The target is the alpha-tubulin N-acetyltransferase of Plasmodium, a member of an enzyme family that acetylates tubulin. The site lies on a set of strands and their adjoining loops, where aromatic and aliphatic side chains sit among lysines and asparagines.

Target sequence: MKCVPSNKPPGEIKQLQIKKFTRDDLLFRRLENDVHKISHLSSKDQKLYGVLTSLVNIMDNDYKLYCLTHQNNLIGILKIGTKNLYLYDKKKLHYRSCTCVLDFYIMKDFQKRGLGIELFNCMLRDNTISPSNLCYDNPSYKMQNFLKKYFAPCNLIKQPNNFVTFDNYFV

Starting design, a minibinder of 75 residues: MSENLKQPRKILADIFKLAVEMLEAGEEDPFTSDDLKDAYKVMRKHVKPKDKKEFDKLYKKYMKEFKKVEKKVKQ

Backbone model:
């Protein structure tokens, strides 16, 4: 799937493309080094122990990886997948299959230009899903601020195992 | 990245800790014993058969502790 970002910074960002990759895509193997590099940058910027995204990770787990490229260079990733999670609805515990945001990163030089929301919206459209129907895996302060900025007035609530949902997940 | 599915013992401990904290803080709508029992039943379905005896032991221990706090707060 291919999405064209609608928001362009002044004069400098041309040939932006968003492509989805899954384990069934033969061309995905070409991106292994690029995915590895951006995943290390993401881990370093987020101060994580280890990386969240790799080719093996996607192959083993059937995740979707949305890749934002600029002039064929990988500058952003968004990974989603299905997980069975325990979630609270007030005082009631549920165990259910959930669509989860598992990794989301734009390279520093391309941040604060509206590219994150373009990538995120492409994922939402591709999956016909609302941001309030997603579970967010251990989102950084930057990610939480992003969600509040673009999808207010929703509140974020903590769920088990460092997942986060909007307060209207069960509505 | 945590794997919520693989840690029913951790979820059990966390919910009882939260329940006690809500009672001690005087929260308006705290967990009841029935809420905690229902949550335990949900988690128990996903505990491996070999681990169910120990899981039930933990539940009984946590519920006993919760009921002591509940009784103390109601006085």

All structures and binding effects described here are computed, not measured. Each trial makes substitutions in the reference, the best binder so far. Residues belong to the binder unless marked as the target's.

At the start, I11 and I15 of helix 1 rest on target Y86, P160 and Y88. Helix 2 sets A39, M43 and H46 against target L93, Y86 and Y95, while D29, P30, F31 and D35 gather around target K91.

Q: In trial 1, what does N4H + L5Y + M43V + H46F do?

A: Predicted binding is much weaker, and the starting design remains the reference. N4 and L5 only graze the target from helix 1, but in helix 2, M43 lies against target Y86 and L93, and H46 against target Y86 and Y95. A short valine may fail to span the space that methionine fills. However, the variant has no reliable pose, and no single substitution can be blamed.

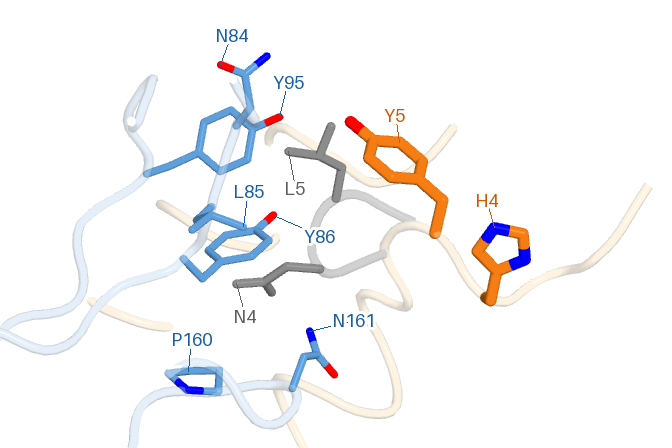
L5Y and N4H laid onto the earlier design's pose near target N84, L85 and N161, with old side chains gray, new ones orange and target residues blue. Each close-up shows one of several predicted models, with close polar atoms joined by dashes; a bond that most other predictions lack is treated as absent in the text.

Q: Trial 2 makes I15V. How does the binder fare?

A: The modelled interaction gets weaker, so the substitution is dropped. Both isoleucine and valine at this helix 1 position touch target Y88. Valine is one carbon smaller and, in this setting, may cover less of the aromatic ring.

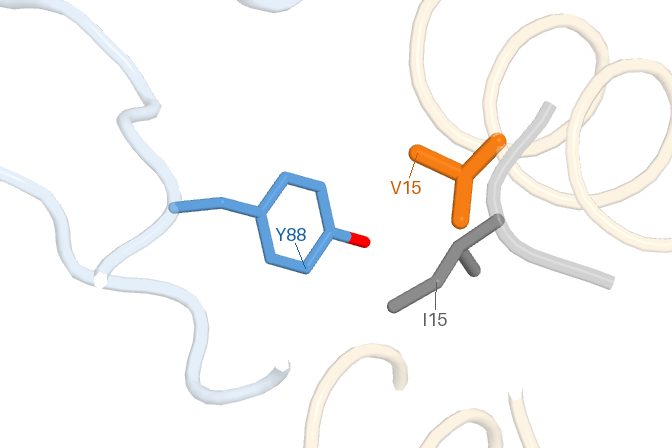
I15V beside target Y88.

Q: What follows from M1V + P30S in trial 3?

A: The pair is computed to be unfavorable and is not kept. At the flexible start of the chain, M1 leans on target D137, whereas V1 finds no lasting partner. In the loop between helices 1 and 2, S30 keeps the backbone hydrogen bond that P30 makes to target K91, and V42 gains contact with target L93. The lost terminal contact or a looser loop without proline could account for the cost.

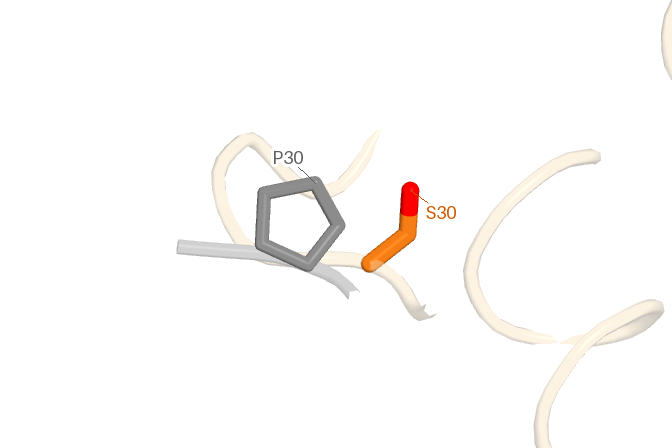
P30S, with no target residue close enough to be drawn.

Q: Trial 4 combines I11V + D14N + I15V + D35Y. What is the result?

A: Predicted binding is stronger, and this variant becomes the reference. In helix 1, V11 keeps target Y86 and P160 and adds target L93. V15 adds target P160 to its contact with target Y88, which L18 now reaches too. D14 has no steady partner, but N14 lies against target P160 and hydrogen bonds to its backbone.

In helix 2, Y35 gives up aspartate's salt bridge to target K91. Instead it rests along target K91 and K92 and hydrogen bonds to the backbone of target D89 and K92. D29, P30 and F31 also let go of target K91. Packing and backbone hydrogen bonds seem to outweigh the lost charge pairs, though the credit belongs to the set. Notice that I15V, unfavorable alone, is carried forward in this company.

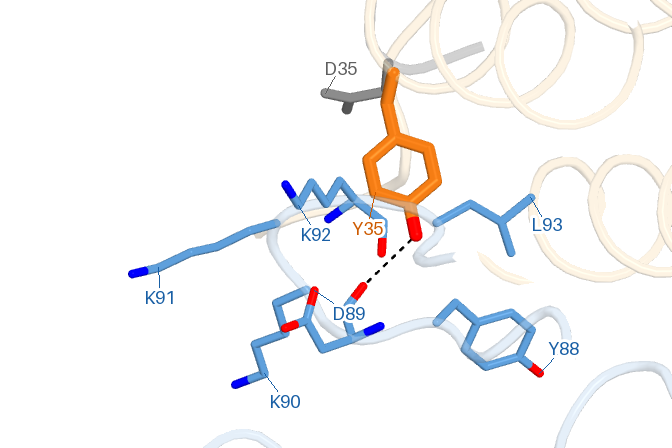
D35Y beside target D89, K91 and K92.

Q: How does trial 5, E3D + V11M + V15I + Y35L, turn out?

A: It is predicted to be highly damaging, and the reference stands. No dependable pose emerges, so only the old contacts offer clues. E3 merely brushes target K83, while V11 and V15 sit in the hydrophobic middle of the interface, where larger side chains might crowd. Leucine at 35 also has no hydroxyl to offer the target backbone.

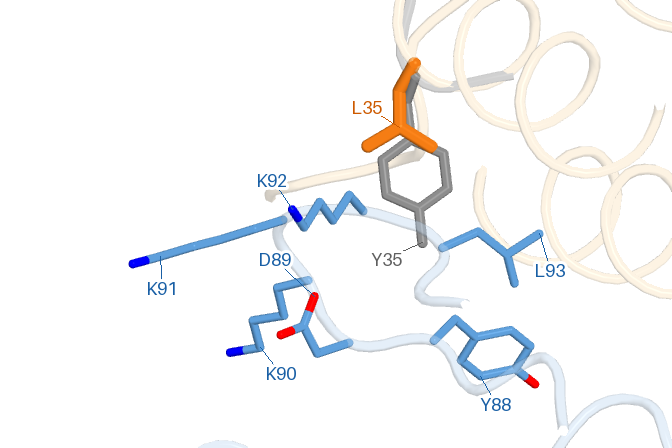
Y35L laid onto the earlier design's pose near target D89, K91 and K92.

Q: What happens with Q7Y + K10S + V15W + V42Y in trial 6?

A: The modelled interaction gets much weaker, and the set is discarded. In the reference, Q7 of helix 1 hydrogen bonds to target N161 and to the backbone of target N84 and Y86, a network that tyrosine is unlikely to reproduce. K10 is only lightly engaged. Large rings replacing V15, against target Y88 and P160, and V42, against target Y86, could also obstruct the fit. With no trustworthy pose, these remain guesses.

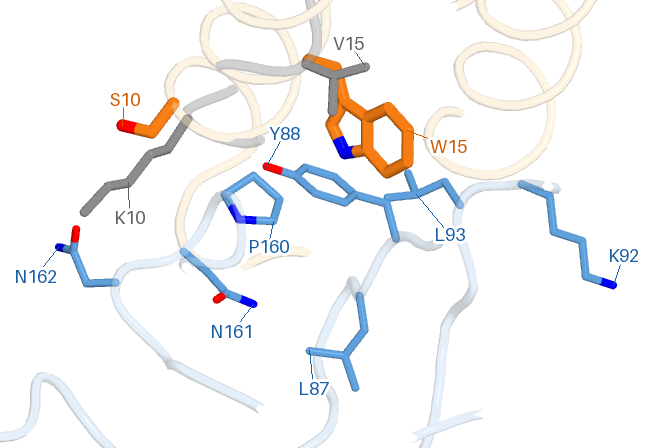
V15W and K10S laid onto the earlier design's pose near target Y88, P160 and N162.

Q: Trial 7 tries P8A + K10F. What changes?

A: The pair is computed to be favorable, and both substitutions enter the reference. K10 only skims target P160 and N162, whereas F10 settles against target N161 and N162, plausibly because a flat ring suits their flat amides. A8 has less contact with target Y86 than P8 does, and H46 loses that residue too. Alanine may nevertheless help by steadying helix 1, since proline lacks the backbone NH used in helical hydrogen bonds. The two effects are not separated.

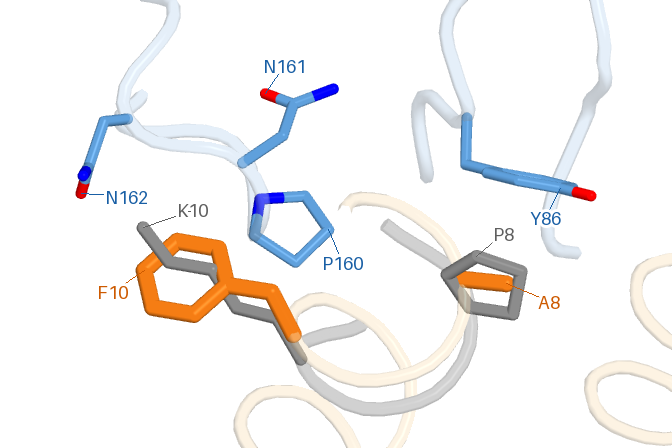
K10F and P8A near target Y86, N161 and N162.

Q: What does trial 8 show for F10Y + V11F + N14Y + V15A?

A: Predicted binding is far weaker, leaving the reference unchanged. Y10 moves from target N161 and N162 to target P160, taking up the backbone hydrogen bond that position 14 loses. F11 and Y14 both reach target Y88, which A15 now hardly meets. M22, E27 and F31 engage target K91, but Q7 loses its packing against target N161, and Y35 loses target K92 and its bond to target D89. The added bulk on helix 1 appears to shift the binder, so new contacts come at the expense of established ones.

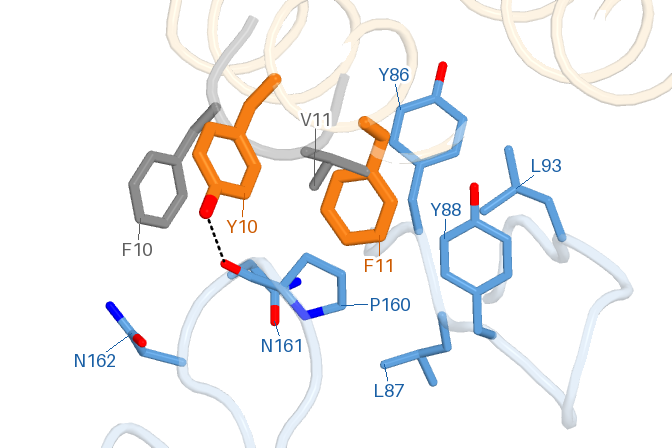
V11F and F10Y near target Y86, Y88, L93 and P160.

Q: Trial 9 introduces N14F + H46Y. What is the outcome?

A: The combination is computed to be very unfavorable and is set aside. F14 touches target Y88 and P160, but its ring cannot make asparagine's hydrogen bond. Y46 adds target Y86 to the contact with target Y95, and D29 forms a salt bridge with target K91. Meanwhile V15 loses target P160, L18 loses target Y88, and Y35 no longer bonds to target D89. A ring at 14 may displace its neighbors, although H46Y could share the responsibility.

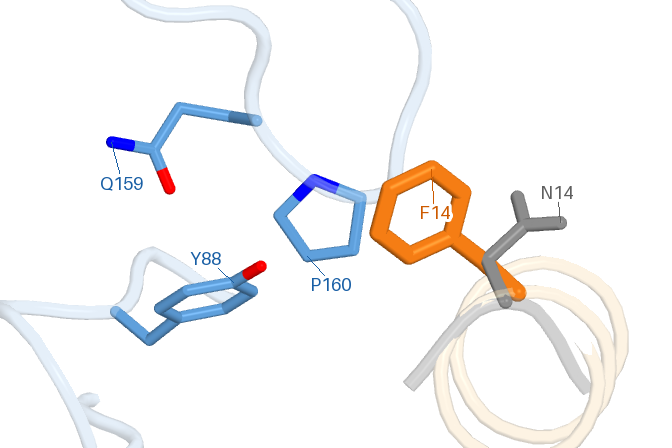
N14F beside target Y88 and P160.

Q: What is the effect of A39S in trial 10?

A: It is predicted to be tolerated, with about the same binding, and the reference keeps alanine. Either residue at this helix 2 position sits against target L93, and the variant adds contact between F31 and target Y88. Serine is probably small enough to fit the same space.

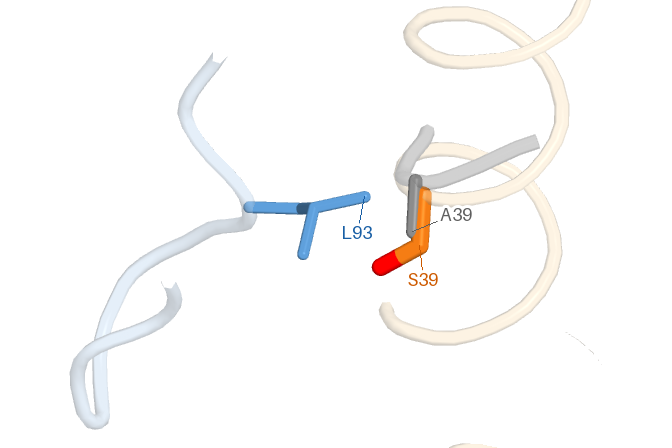
A39S beside target L93.

Q: Trial 11 makes N14D. How does it compare with the reference?

A: The modelled interaction gets weaker, so N14 stays. D14 loses the hydrogen bond to target P160 and only grazes that residue and target N161. Q7 also loses its bonds to target Y86 and N161 and its contact with target L85. The two side chains are nearly the same shape, which points to chemistry: asparagine can donate a hydrogen bond to a backbone carbonyl, and charged aspartate cannot. This supports a contribution from D14N in trial 4.

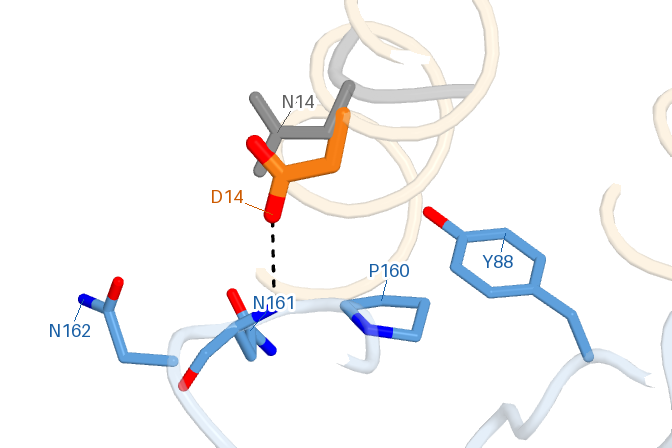
N14D near target P160 and N161.

Q: How does V11Q + Y35F perform in trial 12?

A: Predicted binding is much weaker, and neither substitution is retained. Glutamine puts a polar group where V11 nestles among target Y86, L93, P160 and N161. Phenylalanine keeps the ring at 35 but removes the hydroxyl that can bond to the backbone of target D89. Either could matter, and the pose is too uncertain to show new contacts.

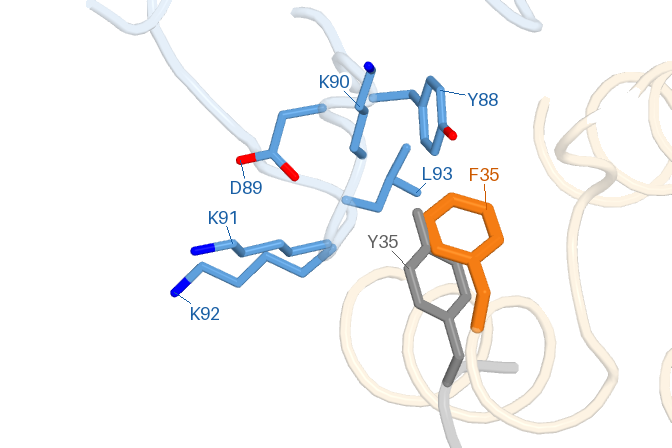
Y35F near target D89, K91 and K92.

Q: In trial 13, what comes of A8M + A39H?

A: The pair is predicted to be severely damaging and is dropped. A8 lies just within reach of target Y86, and A39 directly against target L93. Both replacements are much larger and might hold the helices away from the target, but there is no convincing pose to confirm this.

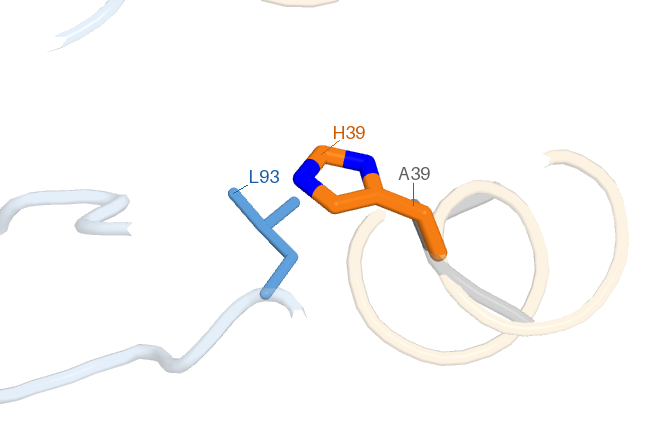
A39H laid onto the earlier design's pose beside target L93.

Q: Trial 14 brings together A8G + V11L + Y35G + A39I. What happens?

A: The modelled interaction gets far weaker, and the reference holds. Glycine tends to loosen helices, and at 35 it removes the whole side chain that meets target D89, K91 and K92. L11 and I39 both add bulk at positions facing target L93. The variant has no credible pose, and these possible causes cannot be told apart.

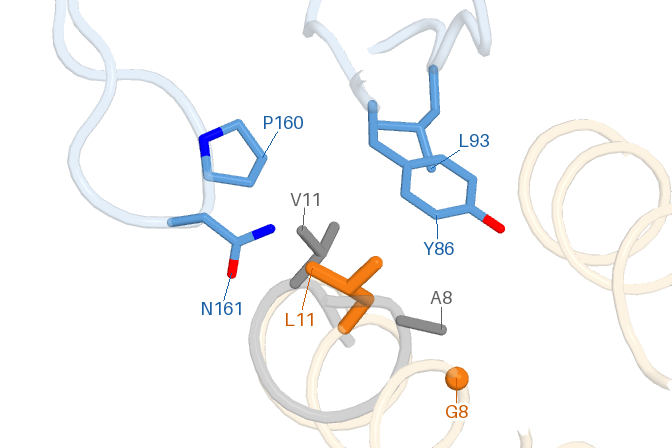
V11L and A8G near target Y86, L93 and P160.

Q: What does F10Y + V42K do in trial 15?

A: It is computed to be strongly unfavorable and is not carried forward. Y10 keeps target N161 and N162, adds target P160 and hydrogen bonds to target N162. V42 lightly touches target Y86, L93 and Y95, while K42 brushes only the leucine. N14 and V15 lose packing against target P160, and L18 against target Y88. The new hydrogen bond seems not to repay those losses, and a charge beside this hydrophobic patch may add to the cost.

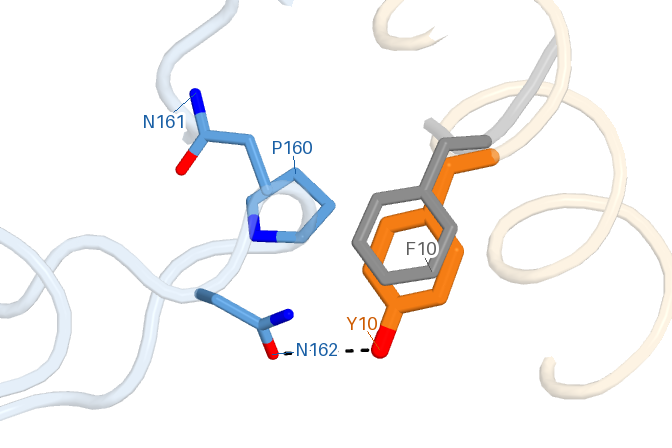
F10Y beside target P160, N161 and N162.

Q: Trial 16 tests V15W alone. What is the verdict?

A: Predicted binding is weaker, so V15 remains. Tryptophan keeps target Y88 and P160 and extends to target L93. However, V11 loses target L93, L18 loses target Y88, and Y35 trades its backbone bond to target D89 for one to target K91. The large ring seems to take over its neighbors' contacts without improving the fit. The setback is smaller than in trial 6, suggesting that the other substitutions there also mattered.

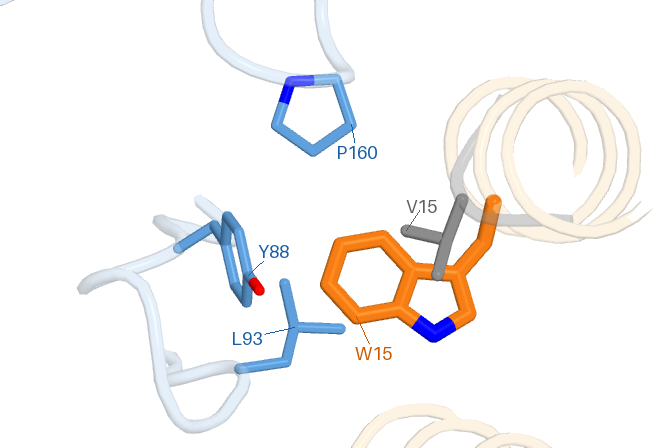
V15W beside target Y88, L93 and P160.

Q: What results from L5F in trial 17?

A: The substitution is predicted to be advantageous and joins the reference. Neither leucine nor phenylalanine at this early helix 1 position has a lasting target contact. Farther along the chain, D29 now rests against target K90 and forms a salt bridge with it. The effect may be indirect, and the contacts do not explain how it arises.

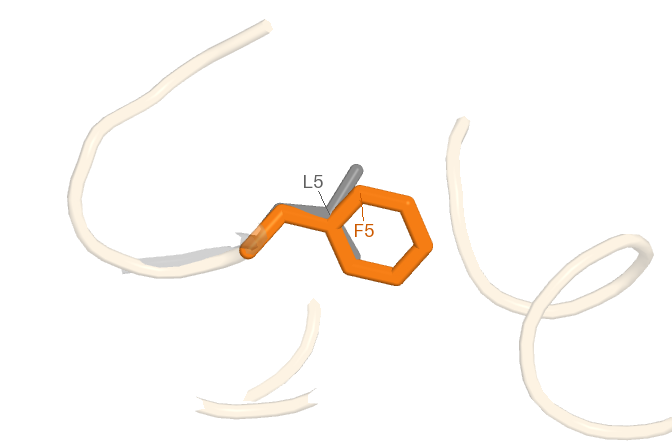
L5F, with no target residue near enough to be drawn.

Q: Trial 18 makes V11W + N14L. How does the design respond?

A: The modelled interaction gets much weaker, and the pair is rejected. W11 keeps valine's partners and adds target Y88. L14 still touches target P160 but cannot hydrogen bond to it through its side chain. D29 and F31 pick up target K91, while Q7 loses target N161 and F10 loses target N162. Bulk at 11, the missing amide at 14, or both may unseat helix 1 from this part of the target.

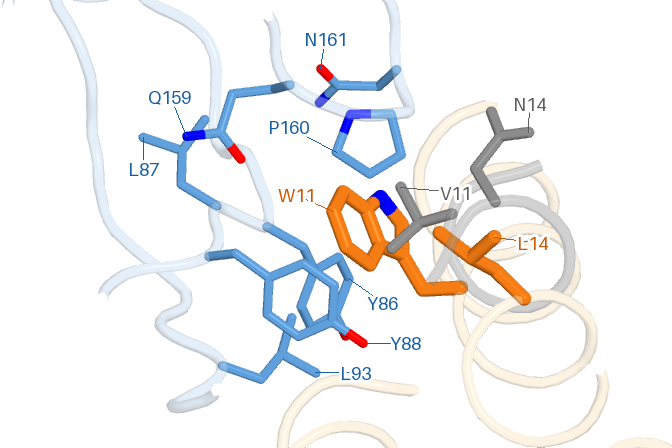
V11W and N14L near target Y86, Y88, L93 and P160.

The best design overall comes from trial 17. It carries L5F + P8A + K10F + I11V + D14N + I15V + D35Y, and its predicted binding is much stronger than that of the starting design, with a confidently modelled interface.

Final design: MSENFKQARFVLANVFKLAVEMLEAGEEDPFTSDYLKDAYKVMRKHVKPKDKKEFDKLYKKYMKEFKKVEKKVKQ

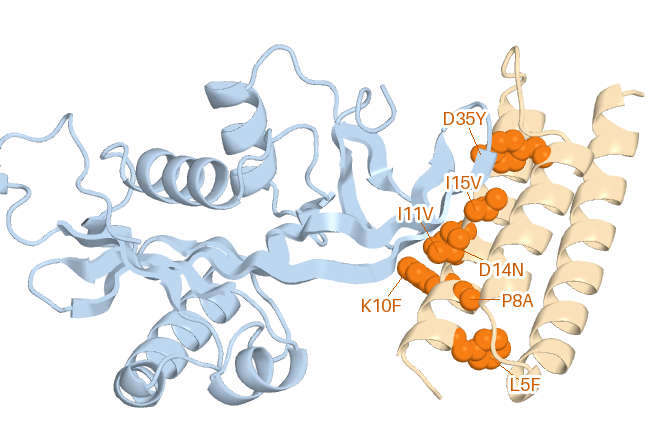
The whole final complex, with the target pale blue, the binder pale orange and side chains that differ from the start as orange spheres.

For this target, the predictions favor compact hydrophobic side chains at the center of the interface. V11 and V15, supported by L18, cover target Y86, Y88, L93 and P160. Position 39 accepts alanine or serine against target L93, and M43 and H46 extend the contact along target Y86 and Y95.

Around that center, the favored design uses hydrogen bonds to the target backbone: Q7 to target N84 and Y86, N14 to target P160, and Y35 to target D89 and K92. The neutral amide at 14 has the most direct support. F10 lays a ring against target N161 and N162, and D29 supplies a negative charge for target K90. F5 is favored too, despite having no steady target contact.

The predictions argue against aspartate at 14 and tryptophan at 15, each tested alone. Larger side chains at 11, rings or leucine at 14, bulk at 39, tyrosine at 10 and replacement of Y35 also warrant caution, though that evidence comes only from combinations. Above all, an added contact tends not to improve predicted binding here when it costs the neighboring residues theirs.